A proline tucked between a cysteine and a phenylalanine marks the middle of this binding site, on a bacterial GST N-terminal domain-containing protein. Around it lie short loops and helix ends that offer backbone groups, a glutamine and a pair of arginines.

The target sequence: MKLELFYYDACPFCQLVLGVIDELNIAVDYCNIQESMEHLNRLTSDTGRRTVPCLYIDNKPMFESSDIVDWLKENQSKLQKKA

The binder is an antibody Fv, and it starts as: VH: EVQLQQSGPDLVKPGASVKISCKTSGYLSTYDYIHWVKQSHGKSLEWIGGIMVLYGTTSYNQKFKDKATMTVDKSSSTGYMELRSLTSEDSAVYYCTREIWKDGDDHSRPYWGQGTLVTVSS VL: DIQMTQTTSSLSASLGDRVTITCSASQGVFGFFNWYQQKPDGTVKLLIYYMDELASGVPSRFSGSGSGTDYSLTISNLEPEDIATYYCQQYHGYLWTFGGGTKLEIK

Predicted complex (target, then binder):
Amino acid sequence: MKLELFYYDACPFCQLVLGVIDELNIAVDYCNIQESMEHLNRLTSDTGRRTVPCLYIDNKPMFESSDIVDWLKENQSKLQKKA
Amino acid sequence: EVQLQQSGPDLVKPGASVKISCKTSGYLSTYDYIHWVKQSHGKSLEWIGGIMVLYGTTSYNQKFKDKATMTVDKSSSTGYMELRSLTSEDSAVYYCTREIWKDGDDHSRPYWGQGTLVTVSS
Amino acid sequence: DIQMTQTTSSLSASLGDRVTITCSASQGVFGFFNWYQQKPDGTVKLLIYYMDELASGVPSRFSGSGSGTDYSLTISNLEPEDIATYYCQQYHGYLWTFGGGTKLEIK
């Protein structure tokens, strides 16, 4: 299962999701939309939105930090951990 | 409507310190930032720094890291900024802002206080 | 640090005019960018957020546009209450920087 988190550091709701990822030690690809126009363009092109956090799960976007946190907690046993 | 009430104007001597308060209407959310901005007479707006309510973590403009100290009191929904070792260069209006964030609509939306005049005189 | 430049420090216009105020960044800010209005009494209000989104209660005659390093604020029909100084601001990262401001005056 491929996980990509679209975020930027100053966003408080991104900090919430980043904290859960670290706590659960989940392997995620980090896509900072303030550091890469390619990542920002992919988010806006795929979704029509410029808002974060957004978790891509096998290339399908999930918005809302609360939904992302719930999904990570519910599915953590199936997810690859960091080394 | 969000309203921020800052403490009144201060006339202070060189070398002293001043602490400016910024009280927000309603309840200060854990996901808010409080930012401080300086404006010298006839000059542009200059960012001093910001503090995240949830963790108390601070980011400072390098110019002000040895001049200003920001804190927040969640129980009173009040932010503070202390300016130390005042000189005439610190005479300015100081604004606080409340940067409000919404889940799923995560754009920076700062609301401004009325400003606090600080005058440093001999 | 990202520098924000408003090359026009003062602008005179007539009531009813279409007015454009520009702001340039020293590097791309990816639309993480706001406009503020400062009235003569010192009151500062958010006008446009995230490059082109109109803040609550702001008249529709105000609009924002831009991309990359170049951004503009437009007032389509200048009214007396629009006499103010306009500041651009970037929030790319944790740091804020403001432009030098553009003071709008009536001819």
């Amino acid at each position: 299962m491929k996980l990509e988190l679209f975020y930027y550091d100053a966003c408080p709701f991104c900090q919430l999701v980043l904290g859960v990822i670290d706590e659960l030690n989940i392997a995620v690809d980090y896509c900072n939309i303030q550091e890469s126009m390619e990542h920002l363009n992919r988010l806006t092109s795929d979704t029509g939105r410029r808002t974060v956090p957004c978790l891509y799960i096998d290339n399908k976007p999930m918005f809302e930090s609360s939904d992302i946190v719930d999904w990570l907690k519910e599915n953590q046993s199936k997810l690859q951990k960091k080394a | 409507e969000v309203q921020l009430q800052q403490s009144g104007p201060d006339l202070v001597k060189p070398g002293a310190s001043v602490k400016i308060s910024c009280k927000t209407s309603g309840y200060l959310s854990t996901y808010d930032y409080i930012h401080w901005v300086k404006q010298s007479h006839g000059k542009s707006l200059e960012w001093i720094g910001g503090i995240m309510v949830l963790y108390g973590t601070t980011s400072y403009n390098q110019k002000f890291k040895d001049k200003a100290t920001m804190t927040v009191d969640k129980s009173s929904s009040t932010g503070y900024m202390e300016l130390r070792s005042l000189t005439s260069e610190d005479s300015a209006v100081y604004y606080c802002t409340r940067e409000i964030w919404k889940d799923g609509d995560d754009h920076s939306r700062p609301y401004w206080g009325q400003g606090t005049l600080v005058t440093v005189s001999s | 640090d990202i520098q924000m430049t408003q090359t026009t420090s003062s602008l005179s216009a007539s009531l009813g005019d279409r007015v454009t105020i520009t702001c340039s960044a020293s590097q791309g800010v990816f639309g993480f960018f706001n406009w503020y209005q400062q009235k003569p009494d010192g009151t500062v209000k958010l006008l446009i957020y995230y490059m082109d989104e109109l803040a609550s209660g702001v008249p529709s005659r105000f609009s924002g546009s831009g991309s990359g390093t170049d951004y503009s604020l437009t007032i389509s029909n200048l009214e007396p209450e629009d006499i103010a100084t306009y500041y651009c601001q970037q929030y790319h990262g944790y740091l804020w920087t403001f432009g030098g401001g553009t003071k709008l005056e009536i001819k």

All the structures and outcomes that follow are computed from models of the interface, not measured. HC and LC mark the binder's heavy and light chains, numbered sequentially rather than by an antibody scheme, and residues with no prefix belong to the target.

At the outset, the heavy chain covers that proline, P12, and its neighbor F13, while its CDR-H3 loop reaches across to S65. The light chain meets Q34 and R50. Each step makes one or more changes to the running best, beginning with this design.

The first step is HC Y31K + LC H92N + LC G93D, and predicted affinity falls steeply. HC Y31 in CDR-H1 had rested against P12 and F13, while LC H92 and LC G93 in CDR-L3 had hydrogen-bonded with Q34. The variant cannot be placed reliably on the target. With two patches altered at once, no single change can take the blame.

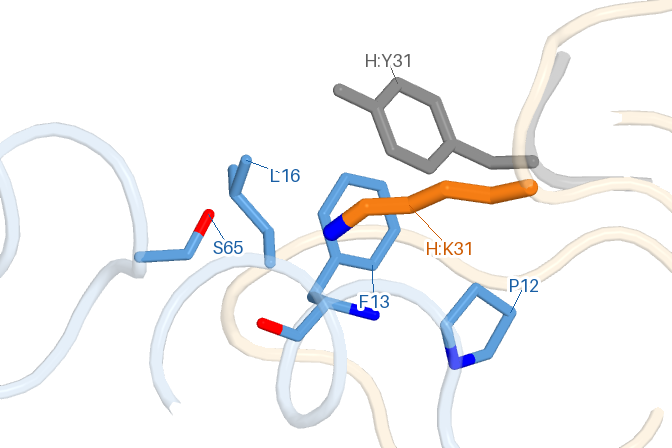
HC Y31K, overlaid on the earlier pose near P12, F13 and L16, with the old side chain in gray, the new one in orange and target residues in blue. Throughout, dashed lines are the polar contacts of just the one model drawn; the discussion ignores those that don't recur across predictions.

With LC G93H alone, the modelled interface deteriorates badly. The glycine had bonded to Q34 through its backbone, and the histidine version has no dependable binding pose. Glycine fits tight spaces and unusual backbone angles, so this turn may have no room for a large side chain.

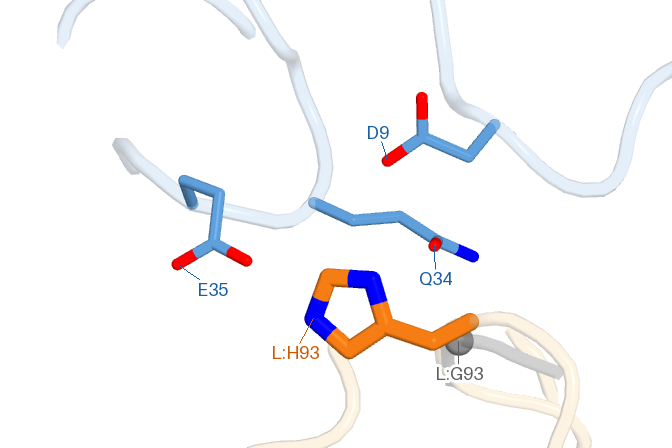
LC G93H beside target D9, Q34 and E35.

Next comes LC D52R, and predicted affinity decreases sharply. This CDR-L2 aspartate had formed a salt bridge with R50. Reversing its charge would set one arginine against another, a likely source of repulsion, though the variant's placement is too uncertain to show it.

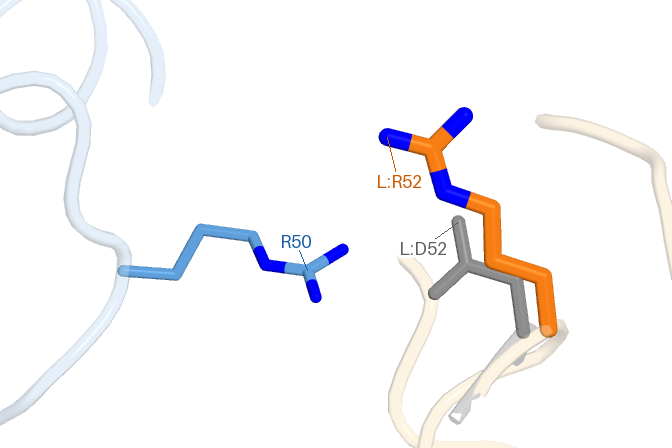
LC D52R with target R50.

HC W101L + LC F30R brings a large fall in predicted affinity. The tryptophan in CDR-H3 had covered Y8, C11, P12 and F13, and the phenylalanine in CDR-L1 had lain along Q34 through M37. No convincing complex emerges without them. Lost aromatic surface and the added positive charge are both plausible causes.

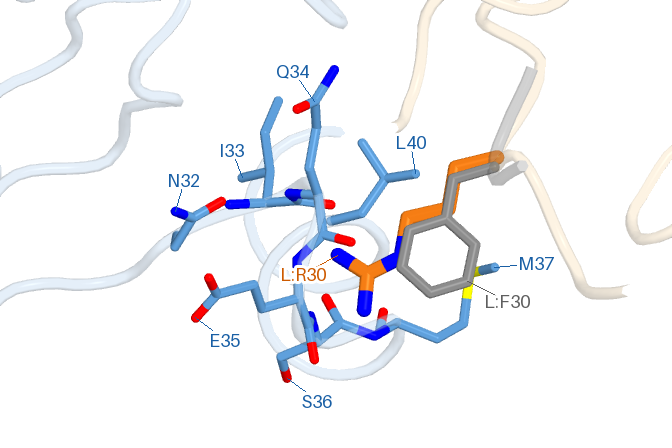
LC F30R, overlaid on the earlier pose, by target Q34, E35, S36 and M37.

The next step is LC F30I, and predicted affinity rises. The ring's packing along Q34 through M37 gives way to a hydrogen bond from the isoleucine's backbone to R50. Elsewhere, HC D103 lets go of E64 and S66, and HC G104 loses its bond to R49, so the contacts do not readily explain the gain. A compact hydrophobic side chain may simply let the loop settle better. This variant becomes the running best.

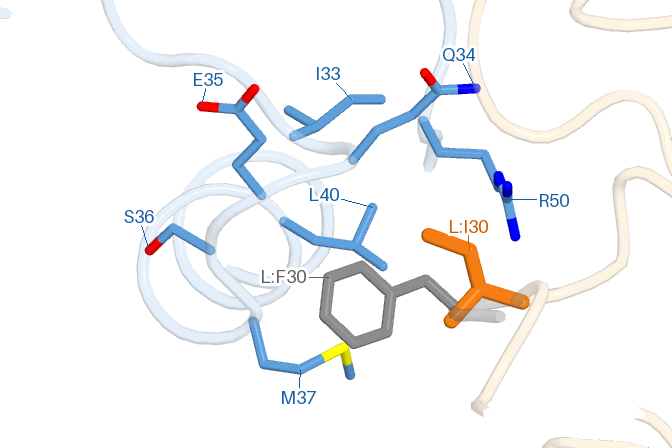
LC F30I among target Q34, M37, L40 and R50.

Adding LC E53S + LC Y91D improves the modelled interface. LC E53 began with a salt bridge to R50 but has no stable partner by this point, and the shorter serine makes a hydrogen bond to that arginine. LC Y91 had come to only graze Q34, whereas the aspartate bonds to it through its backbone. The heavy chain also gains contacts, with HC Y33 bonding to Q15, HC W101 reaching A10 and HC D106 leaning on R50. Either change could be responsible, and both are carried forward.

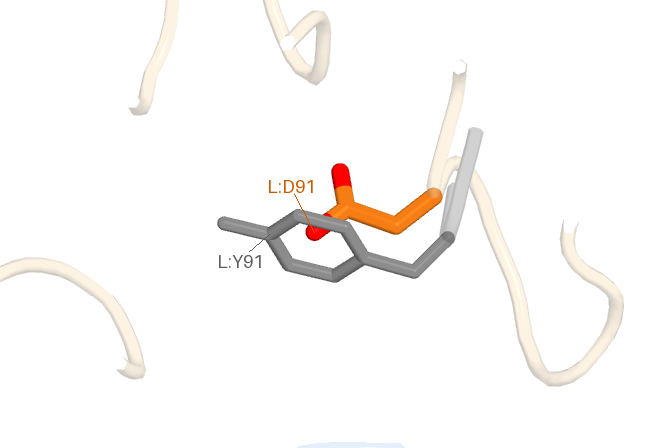
LC Y91D, with no target residue near enough to draw.

Predicted affinity decreases with HC H107G. Histidine and glycine alike only brush Y8, and HC D106 even gains hydrogen bonds to T51, so the contacts leave this loss unexplained. One possibility is that glycine makes CDR-H3 too flexible.

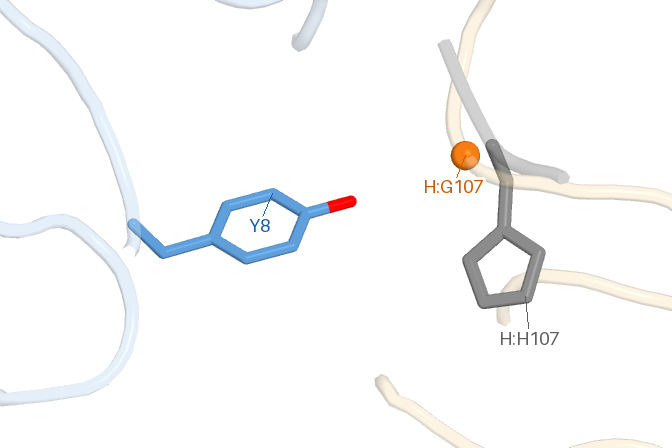
HC H107G near target Y8.

LC I30Y + LC F32L follows, and predicted affinity falls a long way. In the running best, LC I30 now nestles against Q34, M37 and L40, with LC F32 against Y8, I33 and Q34. The variant yields no trustworthy pose. Tyrosine may bring back unhelpful bulk at the first position, or leucine may be a poor substitute for a flat ring at the second.

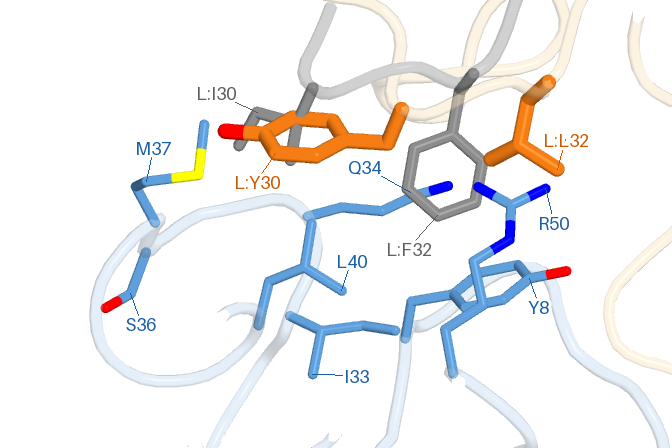
LC I30Y + LC F32L facing target Y8, I33, Q34, M37 and L40.

Under HC W101E + LC S53Q, the modelled interface deteriorates severely. The tryptophan had spanned Y8, A10, C11 and P12, and the serine had bonded to R50. Where their replacements would sit is unclear. Burying a carboxylate against a largely nonpolar patch is usually costly, which makes the glutamate a suspect, but the glutamine may contribute too.

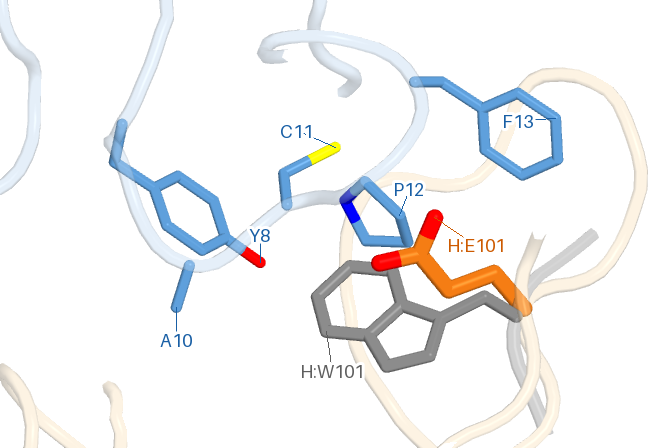
HC W101E, overlaid on the earlier pose, with target Y8, A10, C11, P12 and F13.

HC Y33F + HC D105E + LC Y94F produces a steep decrease in predicted affinity. Both rings keep their packing, HC F33 on P12 and LC F94 on D9 and A10. Without hydroxyls, however, the first loses its bonds to Q15 and the A10 backbone, and the second its bond to the D9 backbone. The binder also shifts position. HC E105 stays at the fringe of the interface, like the aspartate before it, so the missing hydroxyls are the likelier explanation, although they are not tested alone.

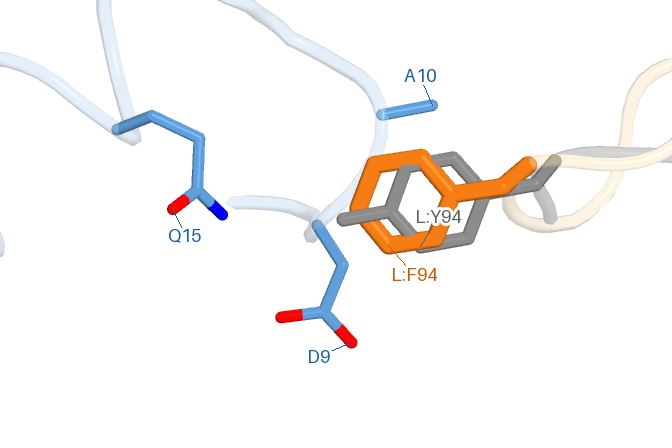
LC Y94F next to target D9, A10 and Q15.

HC W101F leaves predicted affinity about level. The smaller ring keeps P12 and picks up F13 while giving up Y8, A10 and C11. Nearby, HC Y33 trades its Q15 bond for packing on A10, and HC M52 comes off P12. Phenylalanine seems an adequate aromatic here, but the running best keeps its tryptophan.

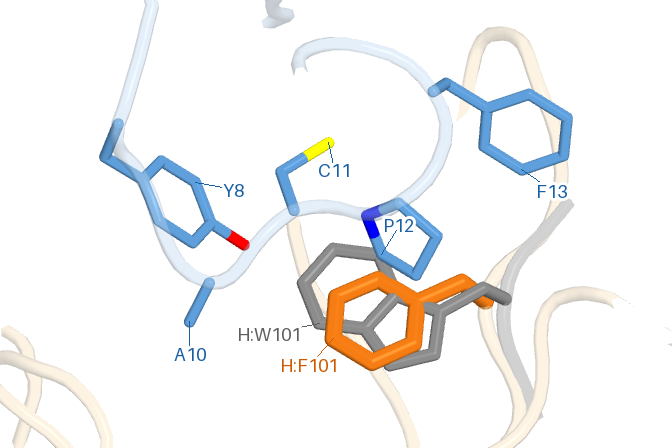
HC W101F against target Y8, A10, C11, P12 and F13.

With LC S53G + LC G93P, predicted affinity falls. Glycine has no hydroxyl to offer R50, and that bond disappears. Proline, which lacks a backbone NH and stiffens the turn, loses the backbone bond to Q34. Other contacts go as well: HC Y33 with Q15, LC I30 with Q34, and the LC Y50 backbone bond to R50. The light chain appears to loosen at both of its main footholds.

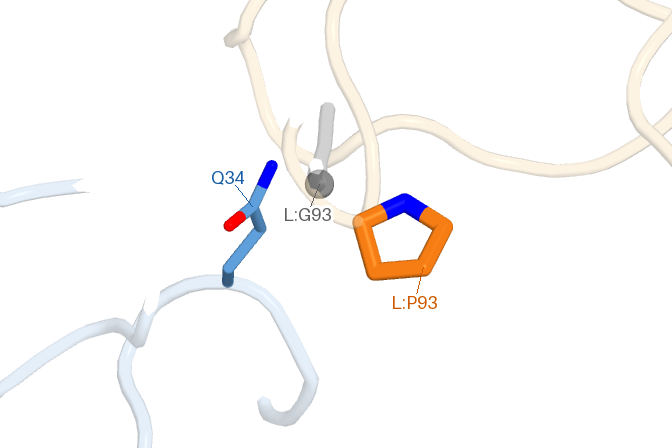
LC G93P beside target Q34.

The step HC D103G + HC D106N makes the modelled interface deteriorate greatly. HC D103 had packed against F13, E64 and S65 and hydrogen-bonded with S65 and S66, whereas glycine hardly reaches the surface. Those serines sit at the start of a helix, where exposed backbone NH groups typically welcome a carboxylate. Meanwhile, neutral HC N106 gives up the salt bridge to R50 and makes only glancing contacts. Either loss could matter.

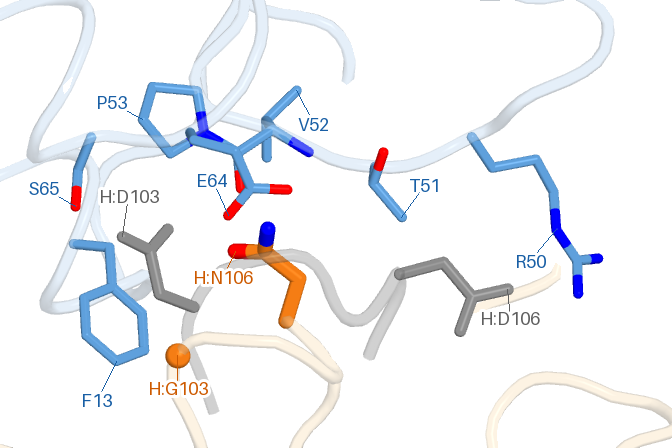
HC D103G + HC D106N with target F13, R50, T51, E64 and S65.

HC D103M + HC G104N + LC Y50D is next, and predicted affinity decreases heavily. There are new polar contacts, as HC N104 bonds to E64 and LC D50 forms a salt bridge with R50 in place of the tyrosine's backbone bond. But methionine keeps only the F13 and E64 packing and drops the serine bonds. HC D106 also loses its own bridge to R50, HC Y33 its bond to Q15, and LC I30 its contact with Q34. A new salt bridge may be worth little if it displaces an existing one.

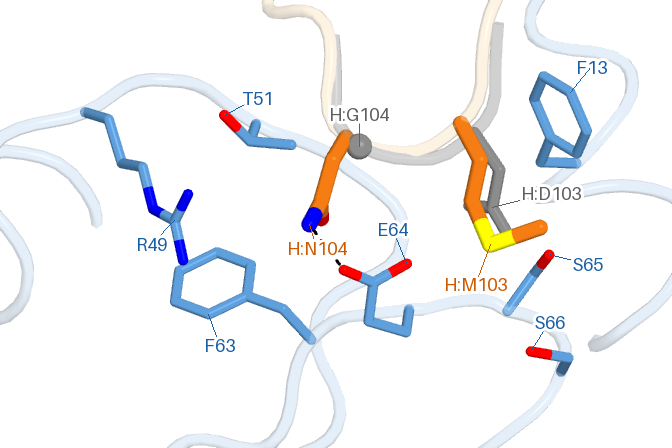
HC D103M + HC G104N near target F13, R49, E64, S65 and S66.

With HC T30V + HC Y31G + HC W101F, predicted affinity increases. HC T30 had no lasting contact, but valine settles onto F13 and L16. Glycine gives up most of the tyrosine's hold on P12 and F13, while HC L54 in CDR-H2 gains P12 and L16, and HC F101 covers Y8, C11, P12 and F13. Some contacts lapse, including HC Y33 with Q15 and LC F32 with I33. Since HC W101F alone was neutral, the CDR-H1 pair probably matters, perhaps by letting the heavy chain fit more closely around this hydrophobic patch. All three changes join the running best.

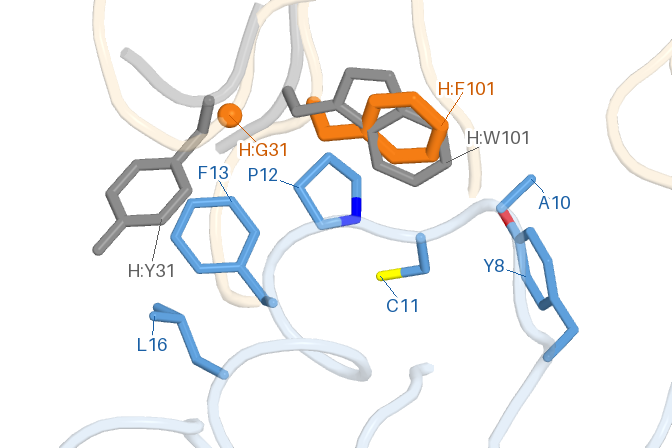
HC W101F + HC Y31G around target Y8, C11, P12, F13 and L16.

Predicted affinity falls sharply with HC M52S + LC I30R. The methionine had been lying against Q15, and serine finds no steady partner. Arginine leaves the isoleucine's place on Q34 and M37 and merely skims S45. The whole binder moves, undoing the HC Y33 bond to A10 and the HC L54 packing. Arginine at this light-chain position has now appeared in two large losses, though never by itself.

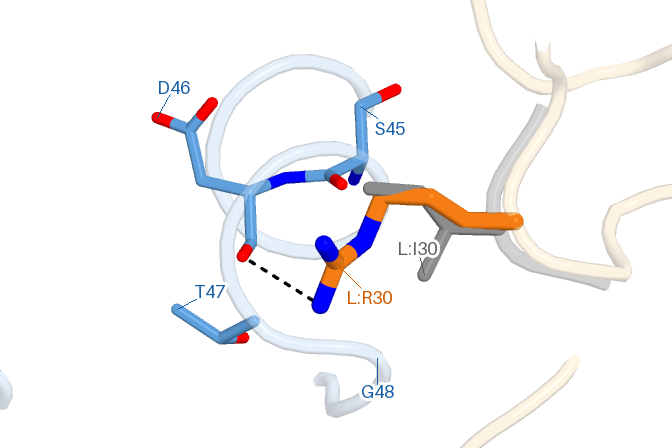
LC I30R, with the old binder overlaid on the new pose, near target S45, D46, T47 and G48.

After HC D103Q, predicted affinity is essentially unchanged. Glutamine stays against F13 and loses the bonds to S65, but it also removes a negative charge that sat close to E64. These effects may roughly cancel, which suggests that the aspartate is not indispensable. The change is not kept.

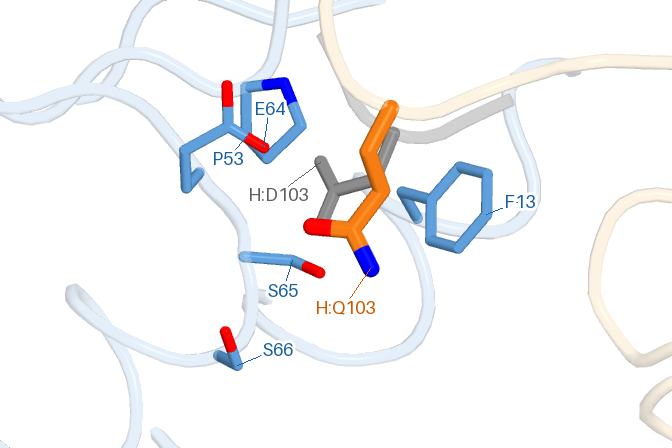
HC D103Q with target F13, P53, E64, S65 and S66.

The best design overall carries HC T30V + HC Y31G + HC W101F + LC F30I + LC E53S + LC Y91D. Its predicted affinity is far above that of the starting design, and its interface is modelled with confidence.

The final sequence: VH: EVQLQQSGPDLVKPGASVKISCKTSGYLSVGDYIHWVKQSHGKSLEWIGGIMVLYGTTSYNQKFKDKATMTVDKSSSTGYMELRSLTSEDSAVYYCTREIFKDGDDHSRPYWGQGTLVTVSS VL: DIQMTQTTSSLSASLGDRVTITCSASQGVIGFFNWYQQKPDGTVKLLIYYMDSLASGVPSRFSGSGSGTDYSLTISNLEPEDIATYYCQQDHGYLWTFGGGTKLEIK

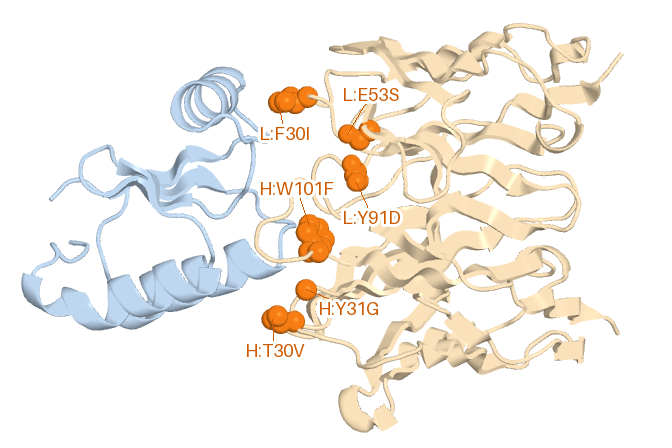
The whole final complex, with the target in pale blue, the binder in pale orange and side chains that differ from the start as orange spheres.

The predictions favor a binder that wraps P12, F13 and L16 in well-fitted hydrophobic side chains. That means an aromatic at HC 101, either phenylalanine or tryptophan, supported by HC L54 and by HC V30 with a glycine beside it. They also favor tyrosines at HC 33 and LC 94, whose rings pack while their hydroxyls appear to anchor the backbone of A10 and D9.

Around Q34, the preferred arrangement is a compact hydrophobe at LC 30, a ring at LC 32, and hydrogen bonds from LC H92 and the backbone of LC G93. R50 is served by the acid of HC D106 and the ring of LC Y50, with LC S53 and LC D91 favored as a pair. At HC 103, facing F13 and S65, polar aspartate and glutamine do about equally well.

The clearest things to avoid are a positive charge at LC 52, bulk at LC 93 and glycine at HC 107. On the weaker evidence of combined changes, the predictions also discourage a nonaromatic residue at HC 101, arginine at LC 30, stripping the tyrosine hydroxyls, and giving up the salt bridge between HC D106 and R50.